Stepwise mutation of an antibody Fv against a Parabacteroides thioredoxin

The target was thiol reductase thioredoxin from an unclassified Parabacteroides, possibly one domain of it: MGTIHLNKESFAARVSDVLESGQWKYLGDKPAIIDFFATWCGPCQALAPTLDAAAERFADQIYVYKVDVDEEPELASLFNIRSIPTLLFVPMQGKPKINVGLMSKSDIDFAVKNVLLQK

The starting Fv had a heavy chain (HC) and a light chain (LC), each numbered sequentially: VH: QVQLQQPGTELVNPGASLKMSCKTSGYSFITYVMHWVKQTPGQGLEWIGAILSLIDRISYSQKFKGKATLTTDTSSSTAYMQLSSLTSEDSAVYYCAREEDYAMLYWGQGTSVTVSS VL: QIVLTQSPSSLAVSVGEKVTLSCKSSQSLFNEHGPKNFLAWYQQKSGRSPKLLLHWAETRASGVPDRFTGSGSGTDFTLTISSVKAEDLAVYYCQQSHSSVETFGGGTKLEIK

The two are predicted to dock like this:
Amino acid sequence: MGTIHLNKESFAARVSDVLESGQWKYLGDKPAIIDFFATWCGPCQALAPTLDAAAERFADQIYVYKVDVDEEPELASLFNIRSIPTLLFVPMQGKPKINVGLMSKSDIDFAVKNVLLQK
Amino acid sequence: QVQLQQPGTELVNPGASLKMSCKTSGYSFITYVMHWVKQTPGQGLEWIGAILSLIDRISYSQKFKGKATLTTDTSSSTAYMQLSSLTSEDSAVYYCAREEDYAMLYWGQGTSVTVSS
Amino acid sequence: QIVLTQSPSSLAVSVGEKVTLSCKSSQSLFNEHGPKNFLAWYQQKSGRSPKLLLHWAETRASGVPDRFTGSGSGTDFTLTISSVKAEDLAVYYCQQSHSSVETFGGGTKLEIK
Repeated sequence: MGTIHLNKESFAARVSDVLESGQWKYLGDKPAIIDFFATWCGPCQALAPTLDAAAERFADQIYVYKVDVDEEPELASLFNIRSIPTLLFVPMQGKPKINVGLMSKSDIDFAVKNVLLQK
Repeated sequence: QVQLQQPGTELVNPGASLKMSCKTSGYSFITYVMHWVKQTPGQGLEWIGAILSLIDRISYSQKFKGKATLTTDTSSSTAYMQLSSLTSEDSAVYYCAREEDYAMLYWGQGTSVTVSS
Repeated sequence: QIVLTQSPSSLAVSVGEKVTLSCKSSQSLFNEHGPKNFLAWYQQKSGRSPKLLLHWAETRASGVPDRFTGSGSGTDFTLTISSVKAEDLAVYYCQQSHSSVETFGGGTKLEIK
């Protein structure tokens, strides 16, 4: 599948070193979605196929990352994650945008087009 | 070392607005939630709201919507709260507090606001 | 909004006594994905800022003496002081962070006889 799991170290290399630098600078060459999930979370499992399809639909335009909140508590705390699933939309410029809860295909596509791909 | 500096006292007229500061140092300002808390003399703690600059997330208590406005200036690592249309009911101590692990670990010394009659 | 109800509103005890303070939530504070209860306890001495005692219901903040313990889950939580000292004279507040709209309990005033 086109999704990539992140830990604290790969987040710092692929997304941002904000935990150490204190400033948000996105390091990727394409905008990203980050899915905050847990392995036994029913709604997270329901979202996974929708995200896999989005990763294929936008494969040359975005990255789709996943963060397990049970394994990466510091990354979850960084974005004040209180419920899952939660999606983080990381544009090429500016601050990331957060969406708490499930998103439909159309909601994801709208967010990709208007937050990640808008000029 | 984490520090949150607030002005000690403010005396203001009824009907005015007041913008108070919480100047921070010793940590990455944008990556921690800043809370604001009210305490009227002889009363308990009231949560006003919180702001996370990293994602521009702001939450308010329903009671303080329209009364309080939270902002930040990341270049100076300073959080602000503005209170509008001040009345004697707004006379209180106002704290800023930085979150860590979903709790308020570091607190300012508080700003004592007195709205004169 | 989540309502936290603390009881008793005040109490007076002698040095060395065991004290149990209650905080009851209108909604569960348990997050299955942590798993954590998103409840904190604060101590406030007269004229001072609040001080974090416990978070996640039972985890002591750094430097907090082990005579302070937290327990409970879901909607019912307890702060216990196993042997009260004179310096424990304070108001104690619970606070929930389960919702993005956070709330404090009304406080319990602990007095020393």

Every structure and effect reported here was computed rather than measured.

The first step was LC E32K, in CDR-L1, where the glutamate lay against target W40. The predicted outcome was essentially no change in affinity, and the starting design remained the incumbent. Lysine also rested on W40, suggesting that the contact did not require a negative charge.

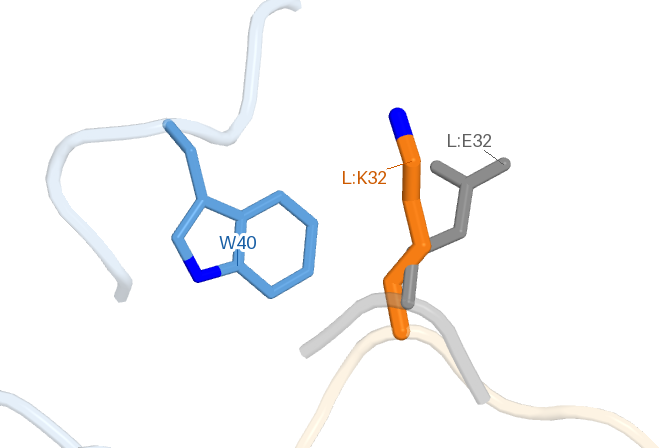
LC E32K beside target W40, with the old side chain gray, the new one orange and the target blue. Only one of the repeated predictions is pictured each time, with dashes for its possible hydrogen bonds; the text counts only contacts that most of the models share.

Next came HC I55T + LC H33I. In CDR-H2, I55 had touched target F79, P96 and I98; in CDR-L1, H33 had touched target W40 and I84. The pair yielded a binder predicted to grip more firmly, and it became the incumbent. T55 kept only F79, while I33 added target V69, R82 and S83 to the histidine's contacts. A branched hydrophobic side chain may suit that patch better, although neither mutation was tested alone.

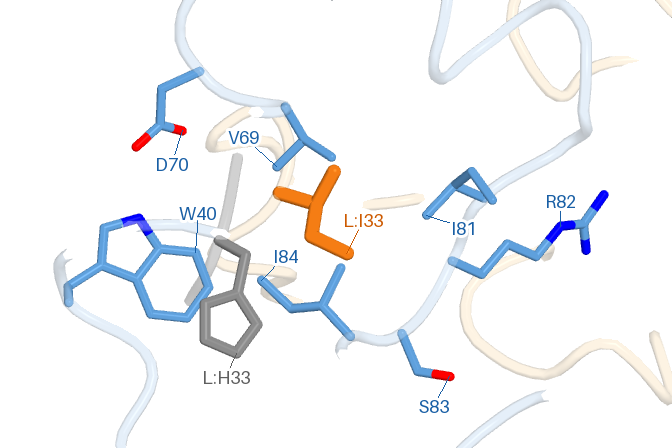
LC H33I among target W40, V69, R82, S83 and I84.

HC E99R replaced a CDR-H3 glutamate that hydrogen-bonded to target N80 and formed a salt bridge with R82. The modelled interaction lost a great deal of strength, and the mutation was dropped. The Fv adopted a different pose, with R99 against target S21 and G22. A long, positive side chain was probably unwelcome beside R82.

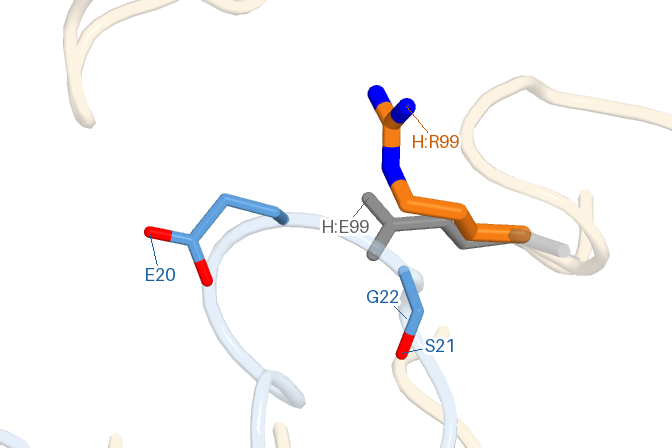
HC E99R near target E20, S21 and G22, with the old binder laid onto the new pose.

LC E32D shortened the side chain resting on target W40. This variant was predicted to bind worse and was set aside. Aspartate only grazed W40, and neighboring LC I33 lost its contact with the ring too, so reach seemed to matter here.

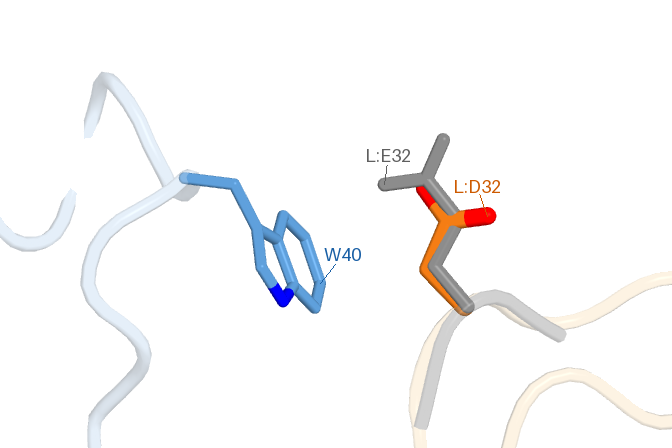
LC E32D beside target W40.

In HC S53W + LC S97L, the CDR-H2 serine had hydrogen-bonded to target K95 through both backbone and side chain, and the CDR-L3 serine to target R82 through its backbone. Binding was expected to be worse, so the incumbent stayed. Both backbone bonds survived, and W53 lay against K95. HC L54, T55 and D56 gained contacts with target P96, I98 and K97, respectively, but HC L52 lost target F79. Tryptophan may have shifted the loop, though the leucine could share responsibility.

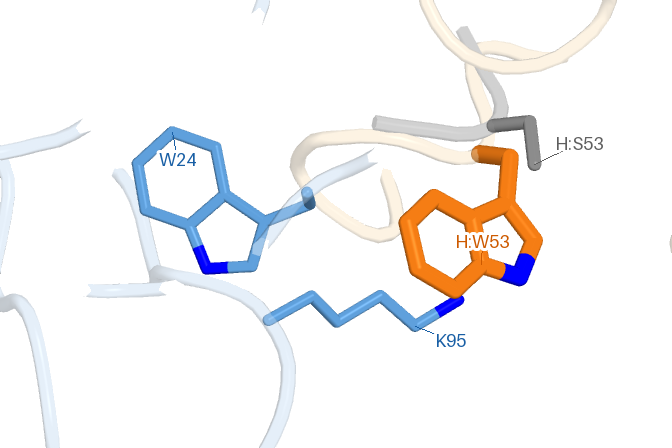
HC S53W with target W24 and K95.

HC T31K changed a CDR-H1 threonine that touched target L78. The prediction was a gain of affinity, making this the incumbent. Lysine kept L78, reached target V18 and hydrogen-bonded to the backbone of L19. Its methylenes could plausibly cover these hydrophobic helical residues while its amine found a carbonyl.

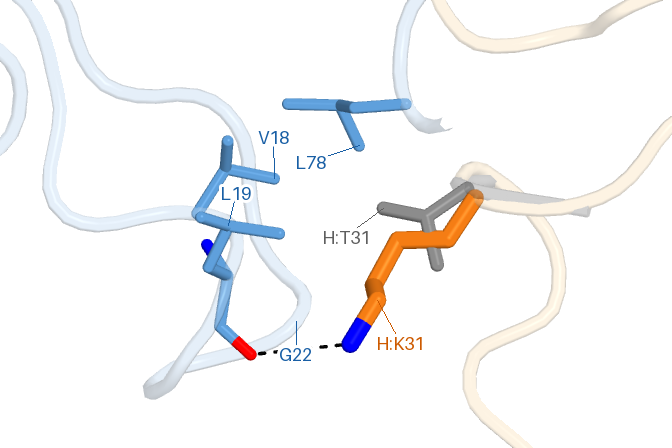
HC T31K among target V18, L19, G22 and L78.

HC K31R + HC V33I altered that lysine, with its contacts to target V18, L19 and L78, and a CDR-H1 valine resting on target N80. The resulting binder gripped less firmly in the model and was discarded. R31 preserved the lysine's interactions and added packing against L19, while I33 still met N80. The contacts did not explain the loss.

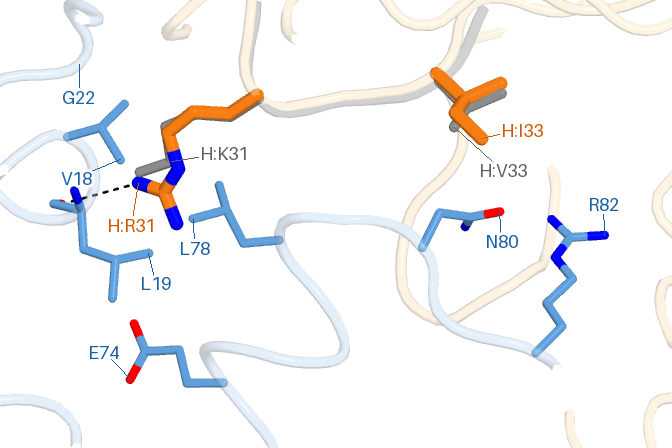
HC K31R + HC V33I with target V18, L19, L78 and N80.

HC S53A removed the hydroxyl from the serine that bonded twice to target K95. The interaction kept roughly its predicted strength, and serine was retained. Only the backbone bond remained, implying that the hydroxyl contributed little.

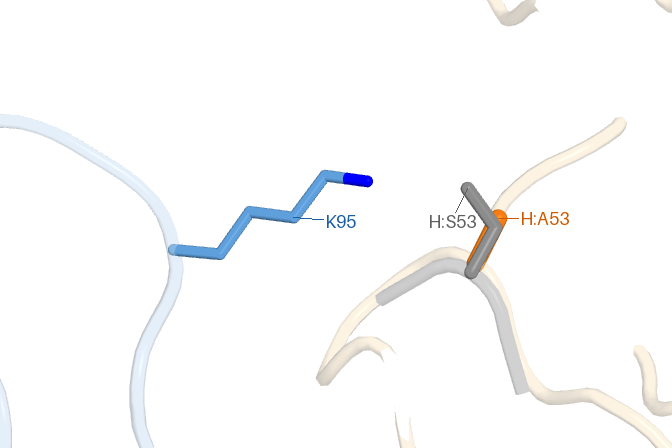
HC S53A beside target K95.

The next step was HC L52F + LC N31V. The CDR-H2 leucine had touched target F79, and the CDR-L1 asparagine had hydrogen-bonded to the backbone of target R82. The variant was predicted to bind far worse and was rejected. F52 met F79 and N80, but HC K31 lost target L78 and HC T55 lost F79. LC V31, lacking a polar side chain, scarcely reached R82. Crowding by the ring, the missing hydrogen bond or both could have been responsible.

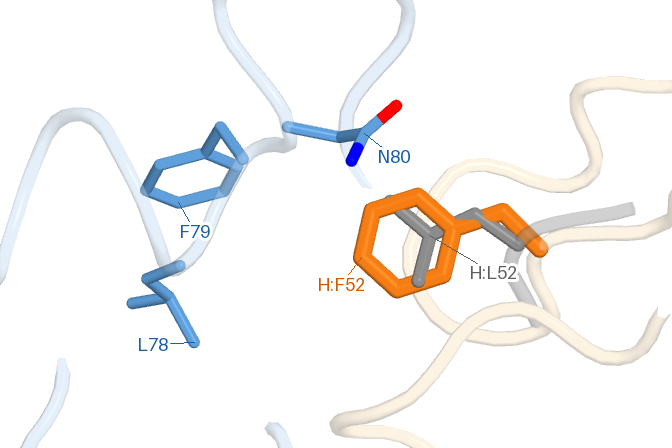
HC L52F with target L78, F79 and N80.

HC E99D shortened the glutamate that bonded to target N80 and R82. Binding was expected to be about equal, and the incumbent stood. Aspartate made no lasting target contact, so the glutamate's bonds appeared dispensable. The earlier loss with arginine therefore probably reflected the charge or bulk it introduced.

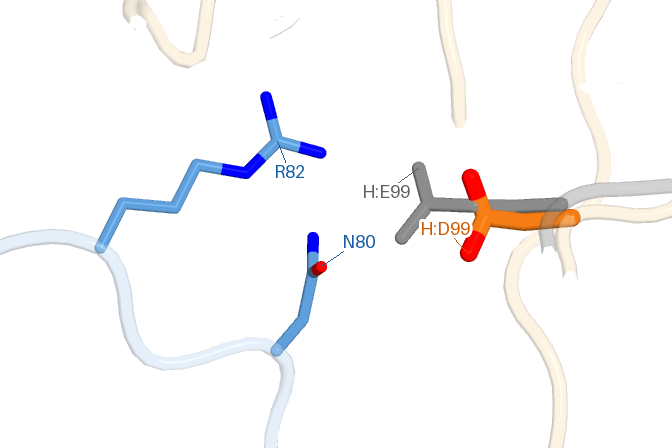
HC E99D with target N80 and R82.

LC E32Y put an aromatic ring in place of the glutamate on target W40. The computed affinity was about unchanged, and the mutation was not kept. Tyrosine maintained the contact, but pairing two rings brought no evident advantage.

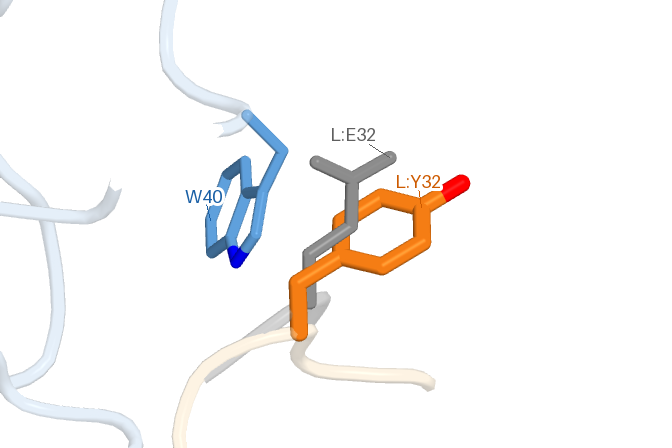
LC E32Y beside target W40.

HC S53F returned to the serine bonded to target K95. It yielded a binder predicted to grip far less firmly and was abandoned. No reliable pose emerged, leaving no contacts to interpret. Since alanine was tolerated, bulk was a likelier cause than the missing hydroxyl, although the larger tryptophan had kept a pose in its double mutant.

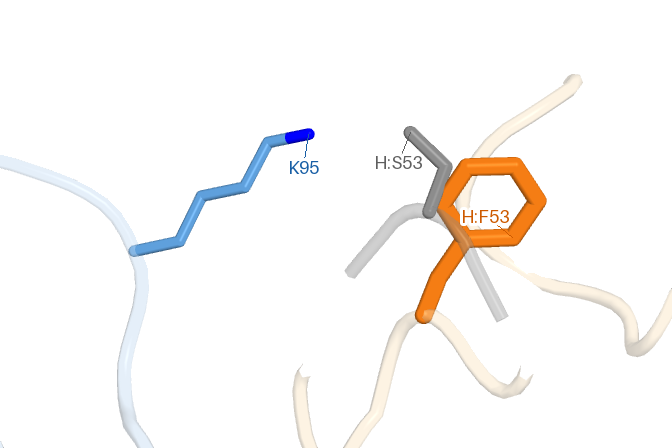
HC S53F near target K95, with the variant laid onto the earlier design's pose.

LC E32R again replaced the glutamate lying on target W40. The modelled interaction gained strength, and the variant became the incumbent. Arginine lay on W40, and across the interface HC K31 gained packing against target L19. A flat, cationic guanidinium can stack well on tryptophan. Charge alone seemed insufficient, since lysine had made no difference, albeit in the starting design.

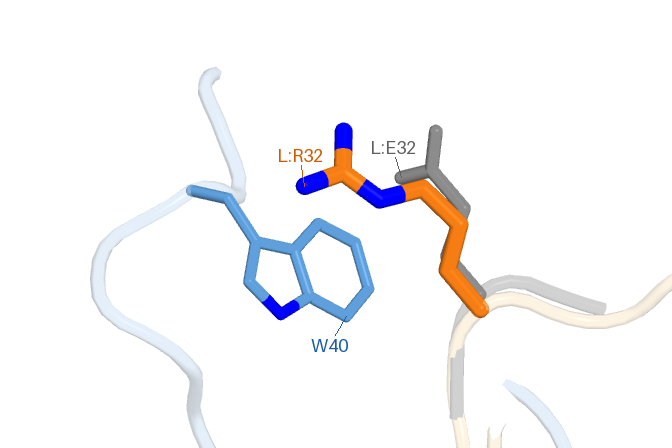
LC E32R beside target W40.

LC G34F added a side chain to a CDR-L1 glycine with no persistent target contact. The variant was predicted to bind about as well, and glycine stayed. The ring only brushed target P73, A76, S77 and I81, while LC S99 lost its backbone bond to target R82. Such glancing contacts apparently offered no net benefit.

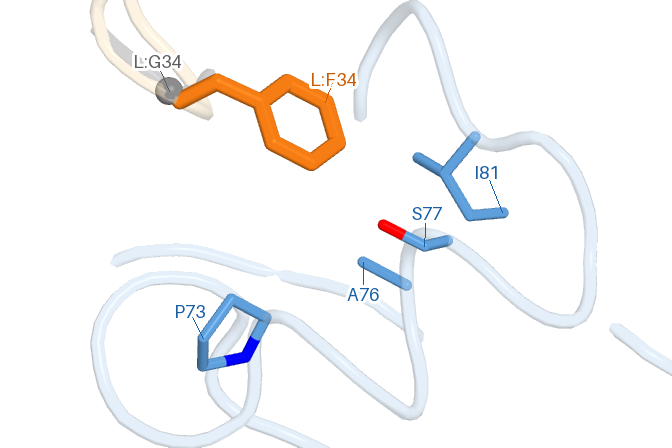
LC G34F near target P73, A76, S77 and I81.

HC S28A + LC G34F combined that glycine replacement with mutation of a CDR-H1 serine that touched target G22 and hydrogen-bonded to its backbone. Binding was again expected to be about equal, and neither mutation was kept. A28 retained the contact without the bond, and the LC changes matched the previous step. Comparing the two steps suggested that this hydroxyl mattered little.

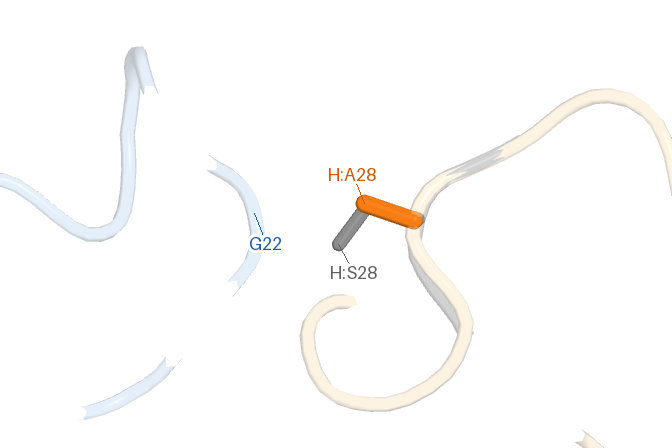
HC S28A beside target G22.

LC S99T added a methyl group to a CDR-L3 serine whose backbone bonded to target R82. No real change in affinity was predicted, so the incumbent remained. The bond persisted, as befits a main-chain interaction.

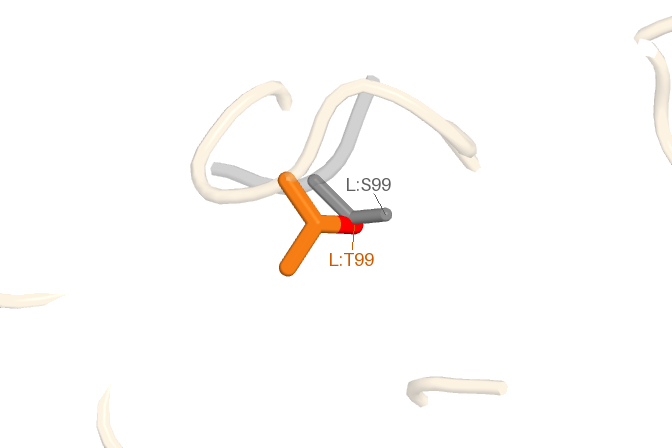
LC S99T, with no target residue close enough to draw.

LC H98I replaced a CDR-L3 histidine that only grazed target R82. The modelled grip was about as firm as before, and histidine was retained. Isoleucine was equally peripheral, probably too distant to matter.

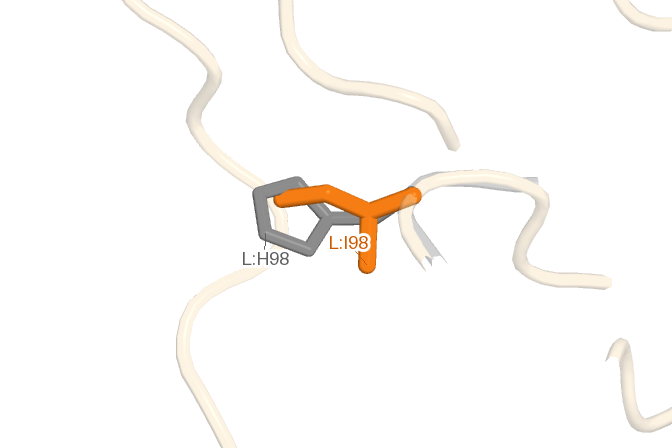
LC H98I, with no target residue close enough to draw.

The best design carried HC T31K + HC I55T + LC E32R + LC H33I. It was predicted to bind far better than the start, with a confidently modelled interface: VH: QVQLQQPGTELVNPGASLKMSCKTSGYSFIKYVMHWVKQTPGQGLEWIGAILSLTDRISYSQKFKGKATLTTDTSSSTAYMQLSSLTSEDSAVYYCAREEDYAMLYWGQGTSVTVSS VL: QIVLTQSPSSLAVSVGEKVTLSCKSSQSLFNRIGPKNFLAWYQQKSGRSPKLLLHWAETRASGVPDRFTGSGSGTDFTLTISSVKAEDLAVYYCQQSHSSVETFGGGTKLEIK

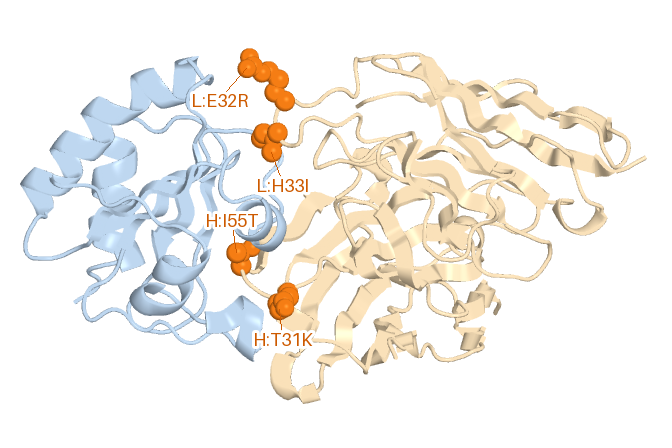
The final complex, with the target pale blue, the binder pale orange and side chains that differ from the start as orange spheres.

Overall, the predictions favored a binder that covered two hydrophobic regions and surrounded target R82. Target W40 was best served by arginine at LC 32, with isoleucine at LC 33 spanning W40, V69 and I84. On the HC side, I30, L52, L54 and T55 together covered target W24, L78 and F79, while the favored lysine at HC 31 reached the L19 backbone.

Polar partners completed the modelled interface. Target R82 was held by HC E99 and LC E102, the backbones of LC S97 and S99, and LC N31, with HC Y102 alongside. Target K95 paired with HC D56 and with HC 53, where a small residue sufficed.

The predictions argued against arginine at HC 99, aromatic bulk at HC 53 and the short aspartate at LC 32. They also disfavored HC L52F + LC N31V and HC K31R + HC V33I, though only as pairs. The mutations tried at HC 28 and LC 34, 98 and 99 offered no predicted advantage.